Designing a nanobody against a Halobacillus DUF2007 protein

The target is a DUF2007 domain-containing protein from Halobacillus, possibly a single domain of it.

Target sequence: MPIGNWFDQTQWELLFSTDDLNDYYGRLGTLKNEGIEVKTKTLSSGSAHGGGASIACIYQVFVRKPILHQASEALEM

The binder is a 121-residue nanobody, numbered sequentially along its chain.

Starting sequence: QVQLQESGGGLVQAGGSLRLSCAASGRTFSINSMGWYRQAPGKERELVATIQSSGSTLYADSVRGRFTIARDNAKNTVYLQMNSLNPEDTAVYYCNAEAKTGDDGFNYAYWGQGTQVTVSS

Predicted starting complex, target first:
């Protein structure tokens, strides 16, 4: 068997998305307190340069697949 | 890997000021955001302030008007100026960064080891 298939069990899954920066950082703090590893992605409304002050953003947080239920429980989702 | 080096913590009298610094170093990376969290004994870690690469800032209500976050993008360094300190600001302060360290389009969270700030009455 290819060794790579055994290690692919640690895929990243989307835990949540939010456009609220307070919600985003609040939940990141909770996940850190639980020792949960995360990675994130910031999606913007494109590459617009119109003043920069009003760009809408979506903040996405991902966790390892095996801990998805643990992470959801920590956030009371 | 991104490494975060904190400095500037210590003991200060109520009403005093401190300035925290945190420098990011490591292999190829771009930093989306940097910031500070704090944790007092028996409390959960809470956001203090963050700053995006765009310059956009966010402050906890408890520190608004007293603390100022600033960023030097050329040095990958974030600063927290803490004025009008009171004993309830006593905590371990942790530097945080969200940075891309590869080409997969994701930011990864990096944390410093923390620096103690103690405000005596």
């Amino acid at each position: 068997m290819p060794i790579g298939n055994w290690f692919d069990q640690t895929q990243w899954e989307l835990l949540f998305s939010t456009d609220d920066l307070n919600d985003y950082y609040g939940r990141l703090g909770t996940l850190k307190n639980e020792g949960i590893e995360v990675k994130t992605k910031t999606l913007s409304s494109g590459s617009a340069h119109g003043g920069g002050a009003s760009i809408a953003c979506i903040y996405q947080v991902f966790v390892r697949k095996p801990i998805l239920h643990q992470a959801s429980e920590a956030l009371e989702m | 890997q991104v490494q975060l080096q904190e400095s500037g913590g210590g003991l200060v009298q109520a009403g005093g000021s401190l300035r925290l610094s945190c420098a990011a170093s490591g292999r190829t990376f771009s930093i989306n955001s940097m910031g500070w969290y704090r944790q007092a004994p028996g409390k959960e870690r809470e956001l203090v302030a963050t700053i995006q690469s765009s310059g956009s800032t966010l402050y906890a209500d408890s520190v608004r008007g007293r603390f100022t976050i600033a960023r030097d993008n050329a040095k990958n360094t974030v600063y927290l100026q803490m004025n009008s300190l009171n004993p309830e600001d006593t905590a371990v302060y942790y530097c945080n960064a969200e940075a891309k360290t590869g080409d997969d389009g994701f930011n990864y969270a990096y944390w410093g080891q923390g620096t103690q700030v103690t405000v005596s009455s």

The site considered here spans the target's helical stretch from L21 to N33, loop residue V38, and strand residues W12, K39 to T42, Y59 and F62. All structures and outcomes are in silico predictions, with nothing measured. Each variant is made from the running best and compared with it, beginning with the starting design, which the model cannot place confidently on the target.

What does L58R do in the binder's CDR2 loop? It ranks worse. A hydrophobic side chain becomes long and positively charged, but neither version has a reliable pose, so contacts offer no explanation.

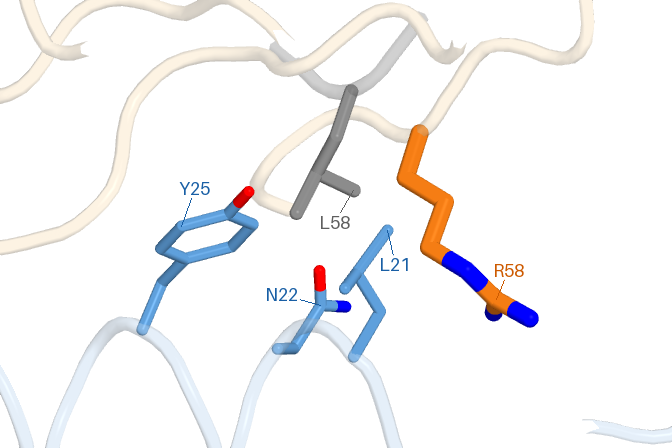
L58R near target L21, N22 and Y25, with the old side chain in gray, the new one in orange and target residues in blue. These views use one predicted model apiece and draw its polar contacts as dashes; the text counts only contacts that most of the models share.

How does G105Q/Y108M fare in CDR3? This pair also ranks worse. It replaces a flexible glycine and an aromatic ring, the pose stays uncertain, and the two effects cannot be separated.

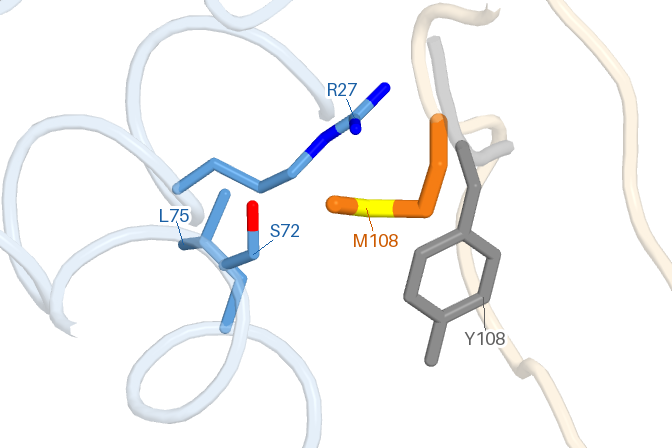
Y108M near target R27, S72 and L75, with the old binder laid onto the new pose.

What about F106D/N107Y, also in CDR3? A weaker binder is expected. The loop trades a ring for an acid and gains a ring next door, still without a dependable placement on the target.

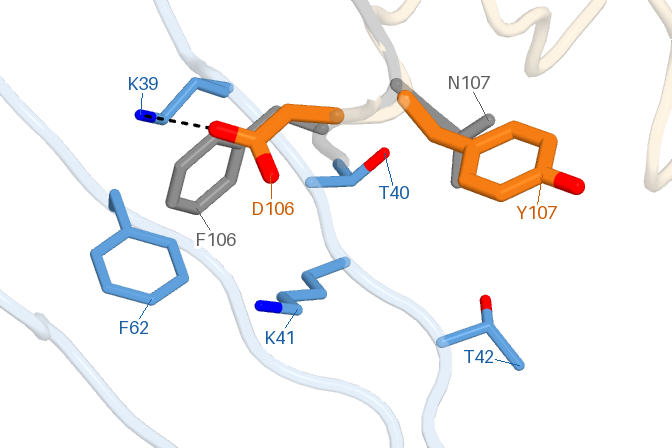
F106D/N107Y near target K39, T40, K41, T42 and F62.

What happens with L58D/F106L? The variant ranks worse, and the starting design remains the running best. CDR2 gains a negative charge and CDR3 loses an aromatic ring, but there are no trustworthy contacts to interpret.

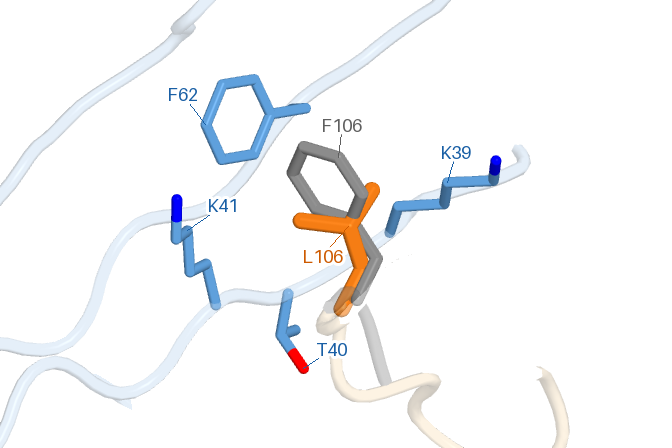
F106L near target K39, T40, K41 and F62.

And Y108D on its own? It ranks far better and becomes the running best. Where the CDR3 tyrosine had no settled contacts, the aspartate forms a salt bridge with target K39. Pairing opposite charges plausibly anchors the loop, something the methionine tried here earlier could not offer.

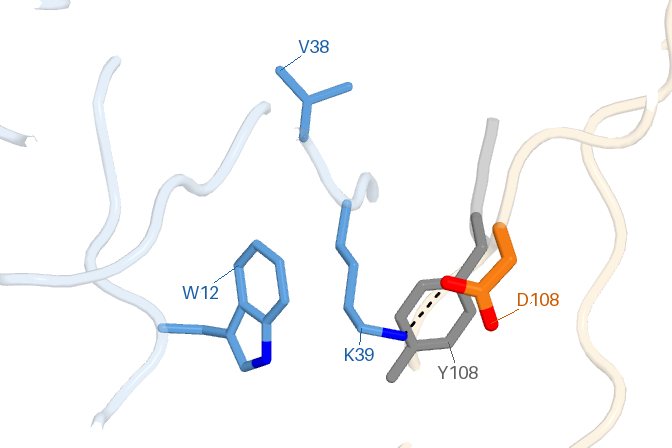
Y108D near target W12, V38 and K39.

What does S56I/L58A do to CDR2? The prediction is a stronger binder, and both mutations are carried forward. Position 56 only grazes target L21, before and after. L58 lay against target L21, N22 and Y25, whereas the alanine keeps just L21.

Elsewhere, binder R45 gains a backbone hydrogen bond to target N33, binder Y59 gains one to target N22, and binder E98 hydrogen-bonds to target T40, while binder Q52 loses its bond to target Y25. The smaller residue at 58 may let the nanobody settle differently, though neither mutation is tested alone.

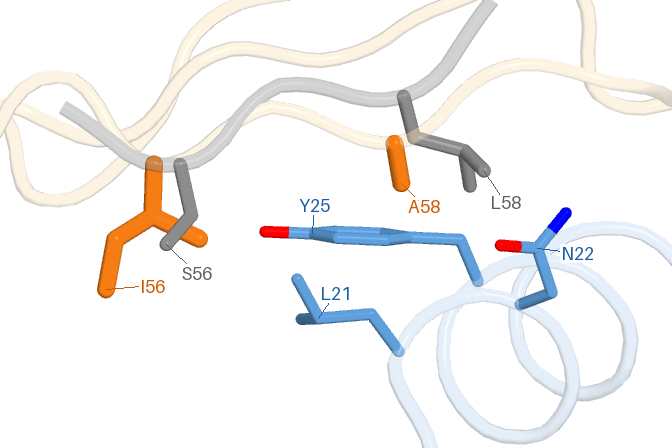
S56I/L58A near target L21, N22 and Y25.

How does S33H/E98D compare? It ranks far worse. In CDR1, the histidine merely brushes target Y25, as the serine did, along with target T42 and Y59. In CDR3, E98 rested against target Y24 and hydrogen-bonded to Y24, Y25 and T40, but the shorter aspartate keeps only the bond to Y24. Binder Y37 and R45 also lose their packing on target G29 and K32, respectively. Reduced reach at 98 is a likely cause, although the histidine may contribute.

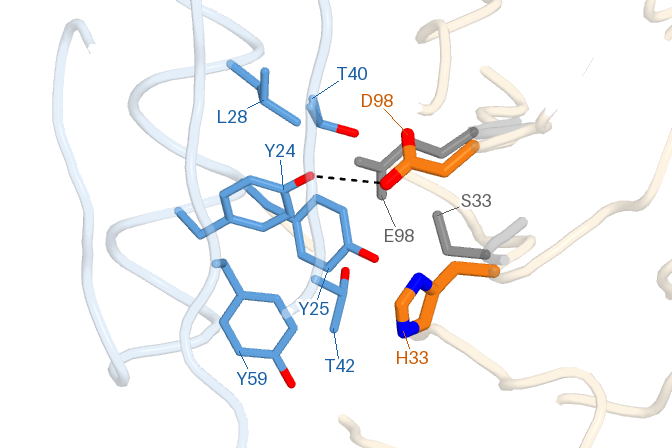
S33H/E98D near target Y24, Y25, L28, T40, T42 and Y59.

What comes of T50S/N107V? A far weaker binder is predicted, with no reliable pose. T50 in CDR2 sat against target Y25, and N107 in CDR3 held target T40 through both a backbone-to-backbone hydrogen bond and a further one. Serine lacks threonine's methyl group and valine lacks asparagine's polar amide, so either loss could be responsible.

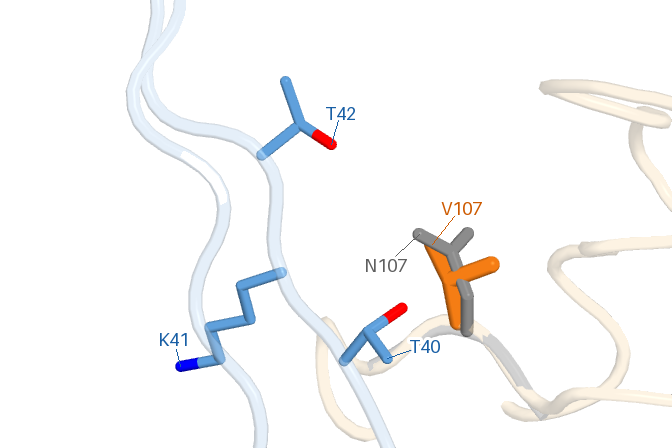
N107V near target T40, K41 and T42.

What is the effect of Q52P in CDR2? The design ranks far worse. The glutamine lay against target Y59 and hydrogen-bonded to it, whereas proline makes no lasting contact. The backbone hydrogen bonds from binder R45 and Y59 to target N33 and N22 also disappear. Proline has no polar side chain and restricts the backbone, which may shift the wider interface.

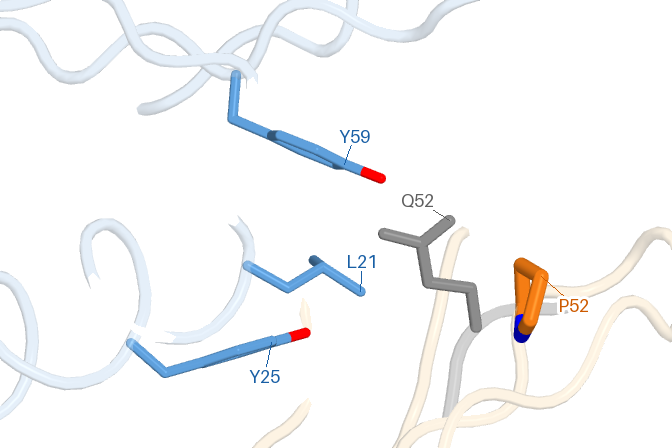
Q52P near target L21, Y25 and Y59.

How about A109L in CDR3? It ranks better and joins the running best. Alanine hardly reached target V38, while leucine nestles against both L28 and V38, apparently filling a hydrophobic space between helix and loop. Binder S33 now packs against target Y25, and binder Q52 regains its hydrogen bond to that tyrosine.

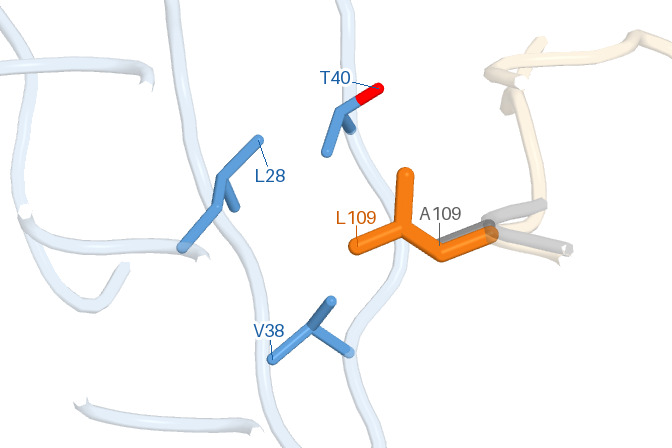
A109L near target L28, V38 and T40.

Where does L109Y lead? The expected result is a far weaker binder. Tyrosine keeps the contact with target L28 but leaves V38, lying against Y25 and T40 instead. Its rigid ring and polar tip probably fit this space less well than a branched aliphatic chain.

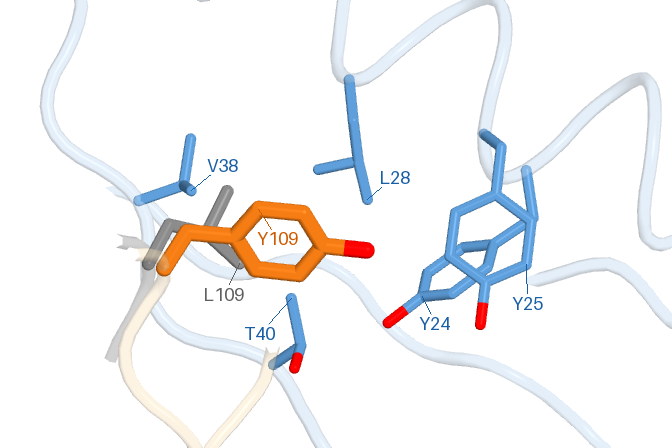
L109Y near target Y24, Y25, L28, V38 and T40.

And the combination Q52N/L109Y? This too ranks far worse. The shorter asparagine loses glutamine's hydrogen bonds to target Y25 and Y59 and finds no stable partner. Binder S33, Y59 and N107 also lose contacts with target Y25, N22 and T40, respectively. Here Y109 does touch target L28 and V38, so keeping those contacts is not enough. Since L109Y alone is already costly, the share due to Q52N is unclear.

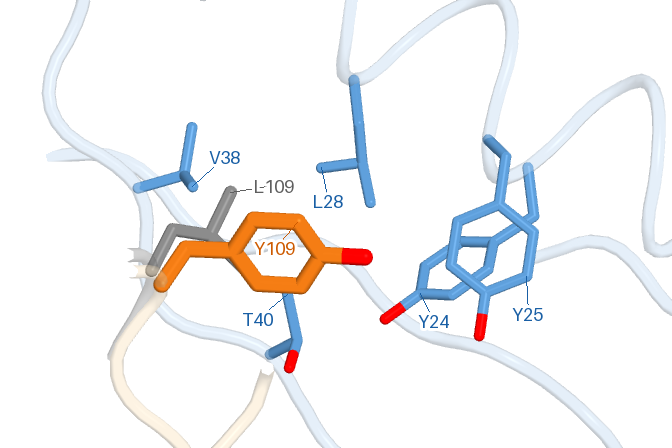
L109Y near target Y24, Y25, L28, V38 and T40.

What does S33N/F106L bring? Predicted binding is far weaker. The serine's packing on target Y25 gives way to glancing contacts with Y25 and T42. Leucine at 106 touches the same target residues as phenylalanine, namely W12, K39, K41 and F62, though perhaps less snugly. Binder Y37, Q52 and Y59 lose contacts with target G29, Y25 and N22, respectively. Crowding at 33 or loss of the ring at 106 could each account for the result.

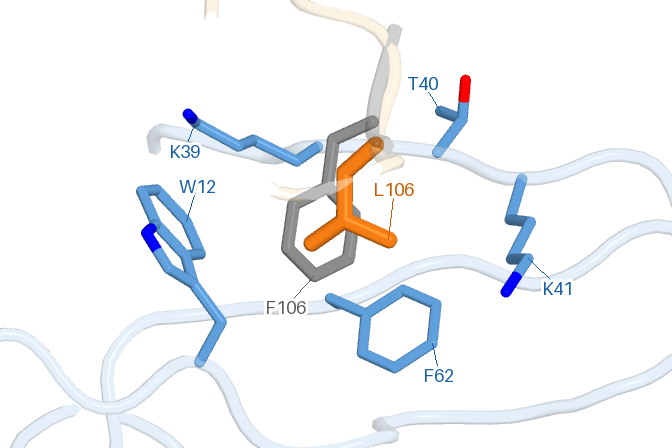
F106L near target W12, K39, T40, K41 and F62.

What happens when CDR3 carries D104R? It ranks far worse, and the pose becomes uncertain. D104 formed a salt bridge with target K39. Arginine brings a bulky positive group toward that lysine, so repulsion is a reasonable explanation.

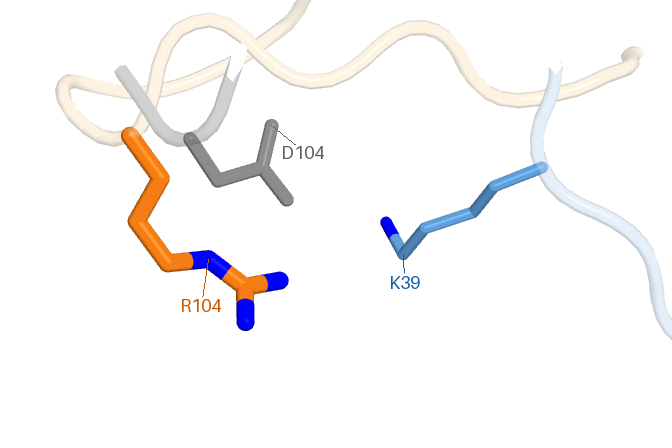
D104R near target K39, with the variant laid onto the earlier design's pose.

How does F106E/D108A turn out? The model expects a far weaker binder and can no longer place it confidently. The pair removes both the ring that lay against target W12, K39, K41 and F62 and the salt bridge from D108 to target K39. Either may matter, and the new acid at 106 does not make up for them.

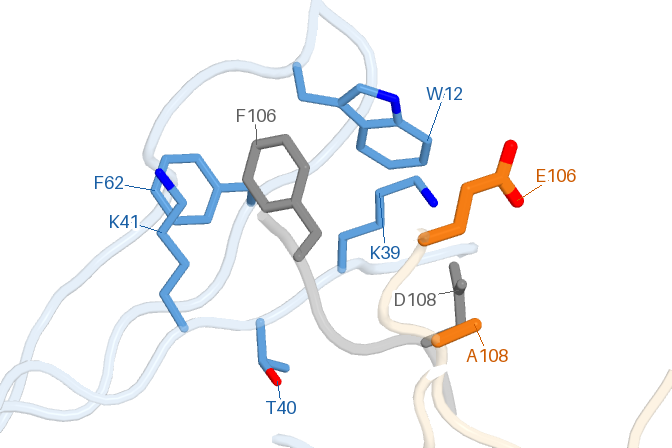
F106E/D108A near target W12, K39, T40, K41 and F62, with the variant laid onto the earlier design's pose.

What about Y59L in the binder's CDR2? The ranking is essentially unchanged, and the running best keeps its tyrosine. Both residues hydrogen-bond to target N22 through the backbone, which probably explains why the side chain makes little difference.

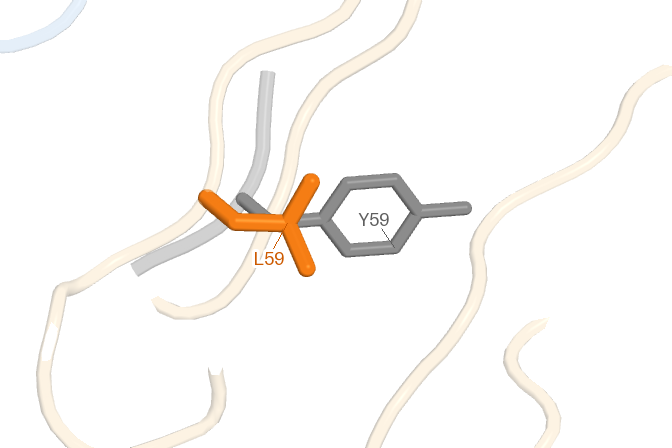
Y59L, with no target residue close enough to be drawn.

What does E98K do in CDR3? It ranks far worse. Glutamate packed against target Y24 and hydrogen-bonded to Y24 and T40, while lysine only skims Y24, Y25, T40 and T42. Binder S33 and Q52 lose contacts with target Y25, and binder N107 loses a hydrogen bond to target T40. Lysine's charged amine cannot accept hydrogen bonds from hydroxyl groups, which suggests that this position needs an acceptor with enough reach.

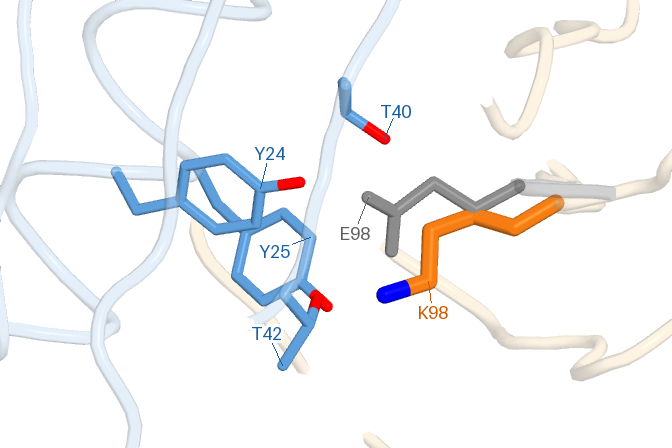
E98K near target Y24, Y25, T40 and T42.

How does L109F fare? A weaker binder is predicted. The ring exchanges leucine's contact with target V38 for Y25 and T40, while keeping L28. Binder Q52 gains packing on target L21, but its hydrogen bond to target Y25 is lost, as is the packing of binder S33 there. The penalty is smaller than with tyrosine, suggesting that the ring is a poor fit and the hydroxyl adds to the problem.

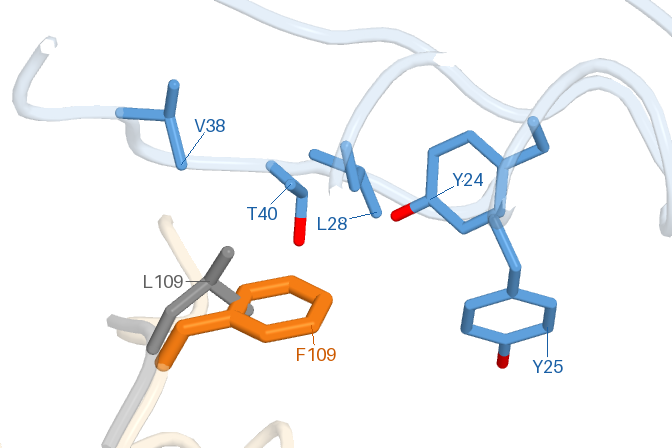
L109F near target Y24, Y25, L28, V38 and T40.

What is the result of D104Q? It ranks about the same and is not carried forward. The salt bridge to target K39 is gone, and glutamine only brushes target K41. That bridge therefore seems dispensable, and the D104R penalty more likely comes from arginine's charge or bulk than from losing the acid.

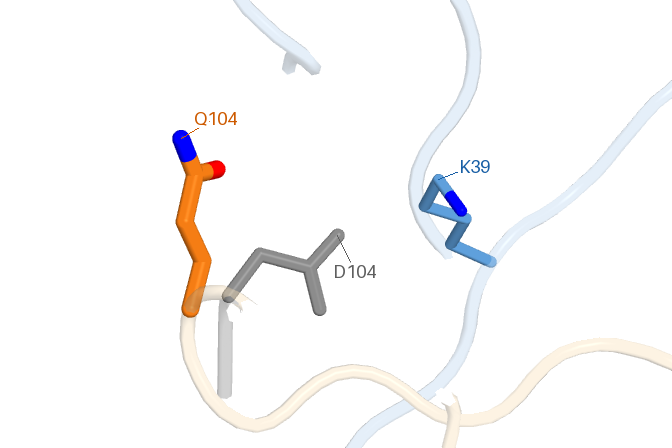
D104Q near target K39.

The best design overall carries S56I/L58A/Y108D/A109L. It ranks far better than the start and has a confidently predicted interface.

Final sequence: QVQLQESGGGLVQAGGSLRLSCAASGRTFSINSMGWYRQAPGKERELVATIQSSGITAYADSVRGRFTIARDNAKNTVYLQMNSLNPEDTAVYYCNAEAKTGDDGFNDLYWGQGTQVTVSS

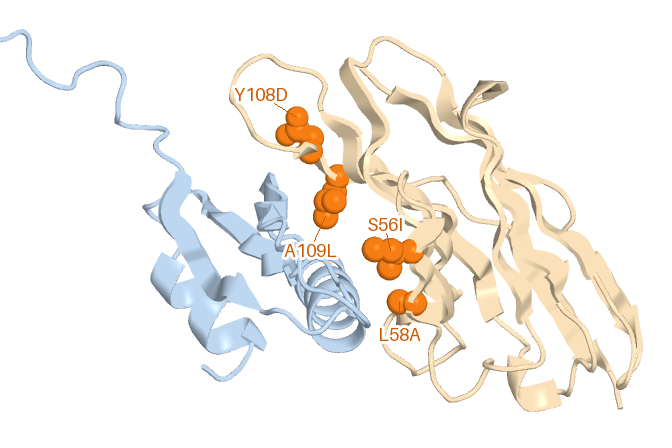
The whole final complex, with the target in pale blue, the binder in pale orange and side chains that differ from the start as orange spheres.

The predictions favor a CDR3 that grips the target's strand around K39 and T40. That means aspartate at binder 108 to pair with target K39, leucine at 109 against target L28 and V38, and glutamate at 98 to reach target Y24 and T40. Binder F106, on target W12, K39, K41 and F62, and binder N107, bonded to target T40, also look worth keeping, although they were changed only alongside other mutations.

Along the helix, the favored design surrounds target Y25 with binder S33, Y37, L47, T50 and Q52, the last also bonding to target Y59. Framework residues E44, R45 and W111, none of them varied, cover target K32 and N33. Isoleucine at binder 56 and alanine at 58 are favored as a pair, while binder 59 tolerates leucine and 104 tolerates neutral glutamine. The predictions argue against positive charge at binder 98 or 104, aromatic rings at 109 and proline at 52, and, less certainly, against shorter side chains at 52 and 98 or larger ones at 33.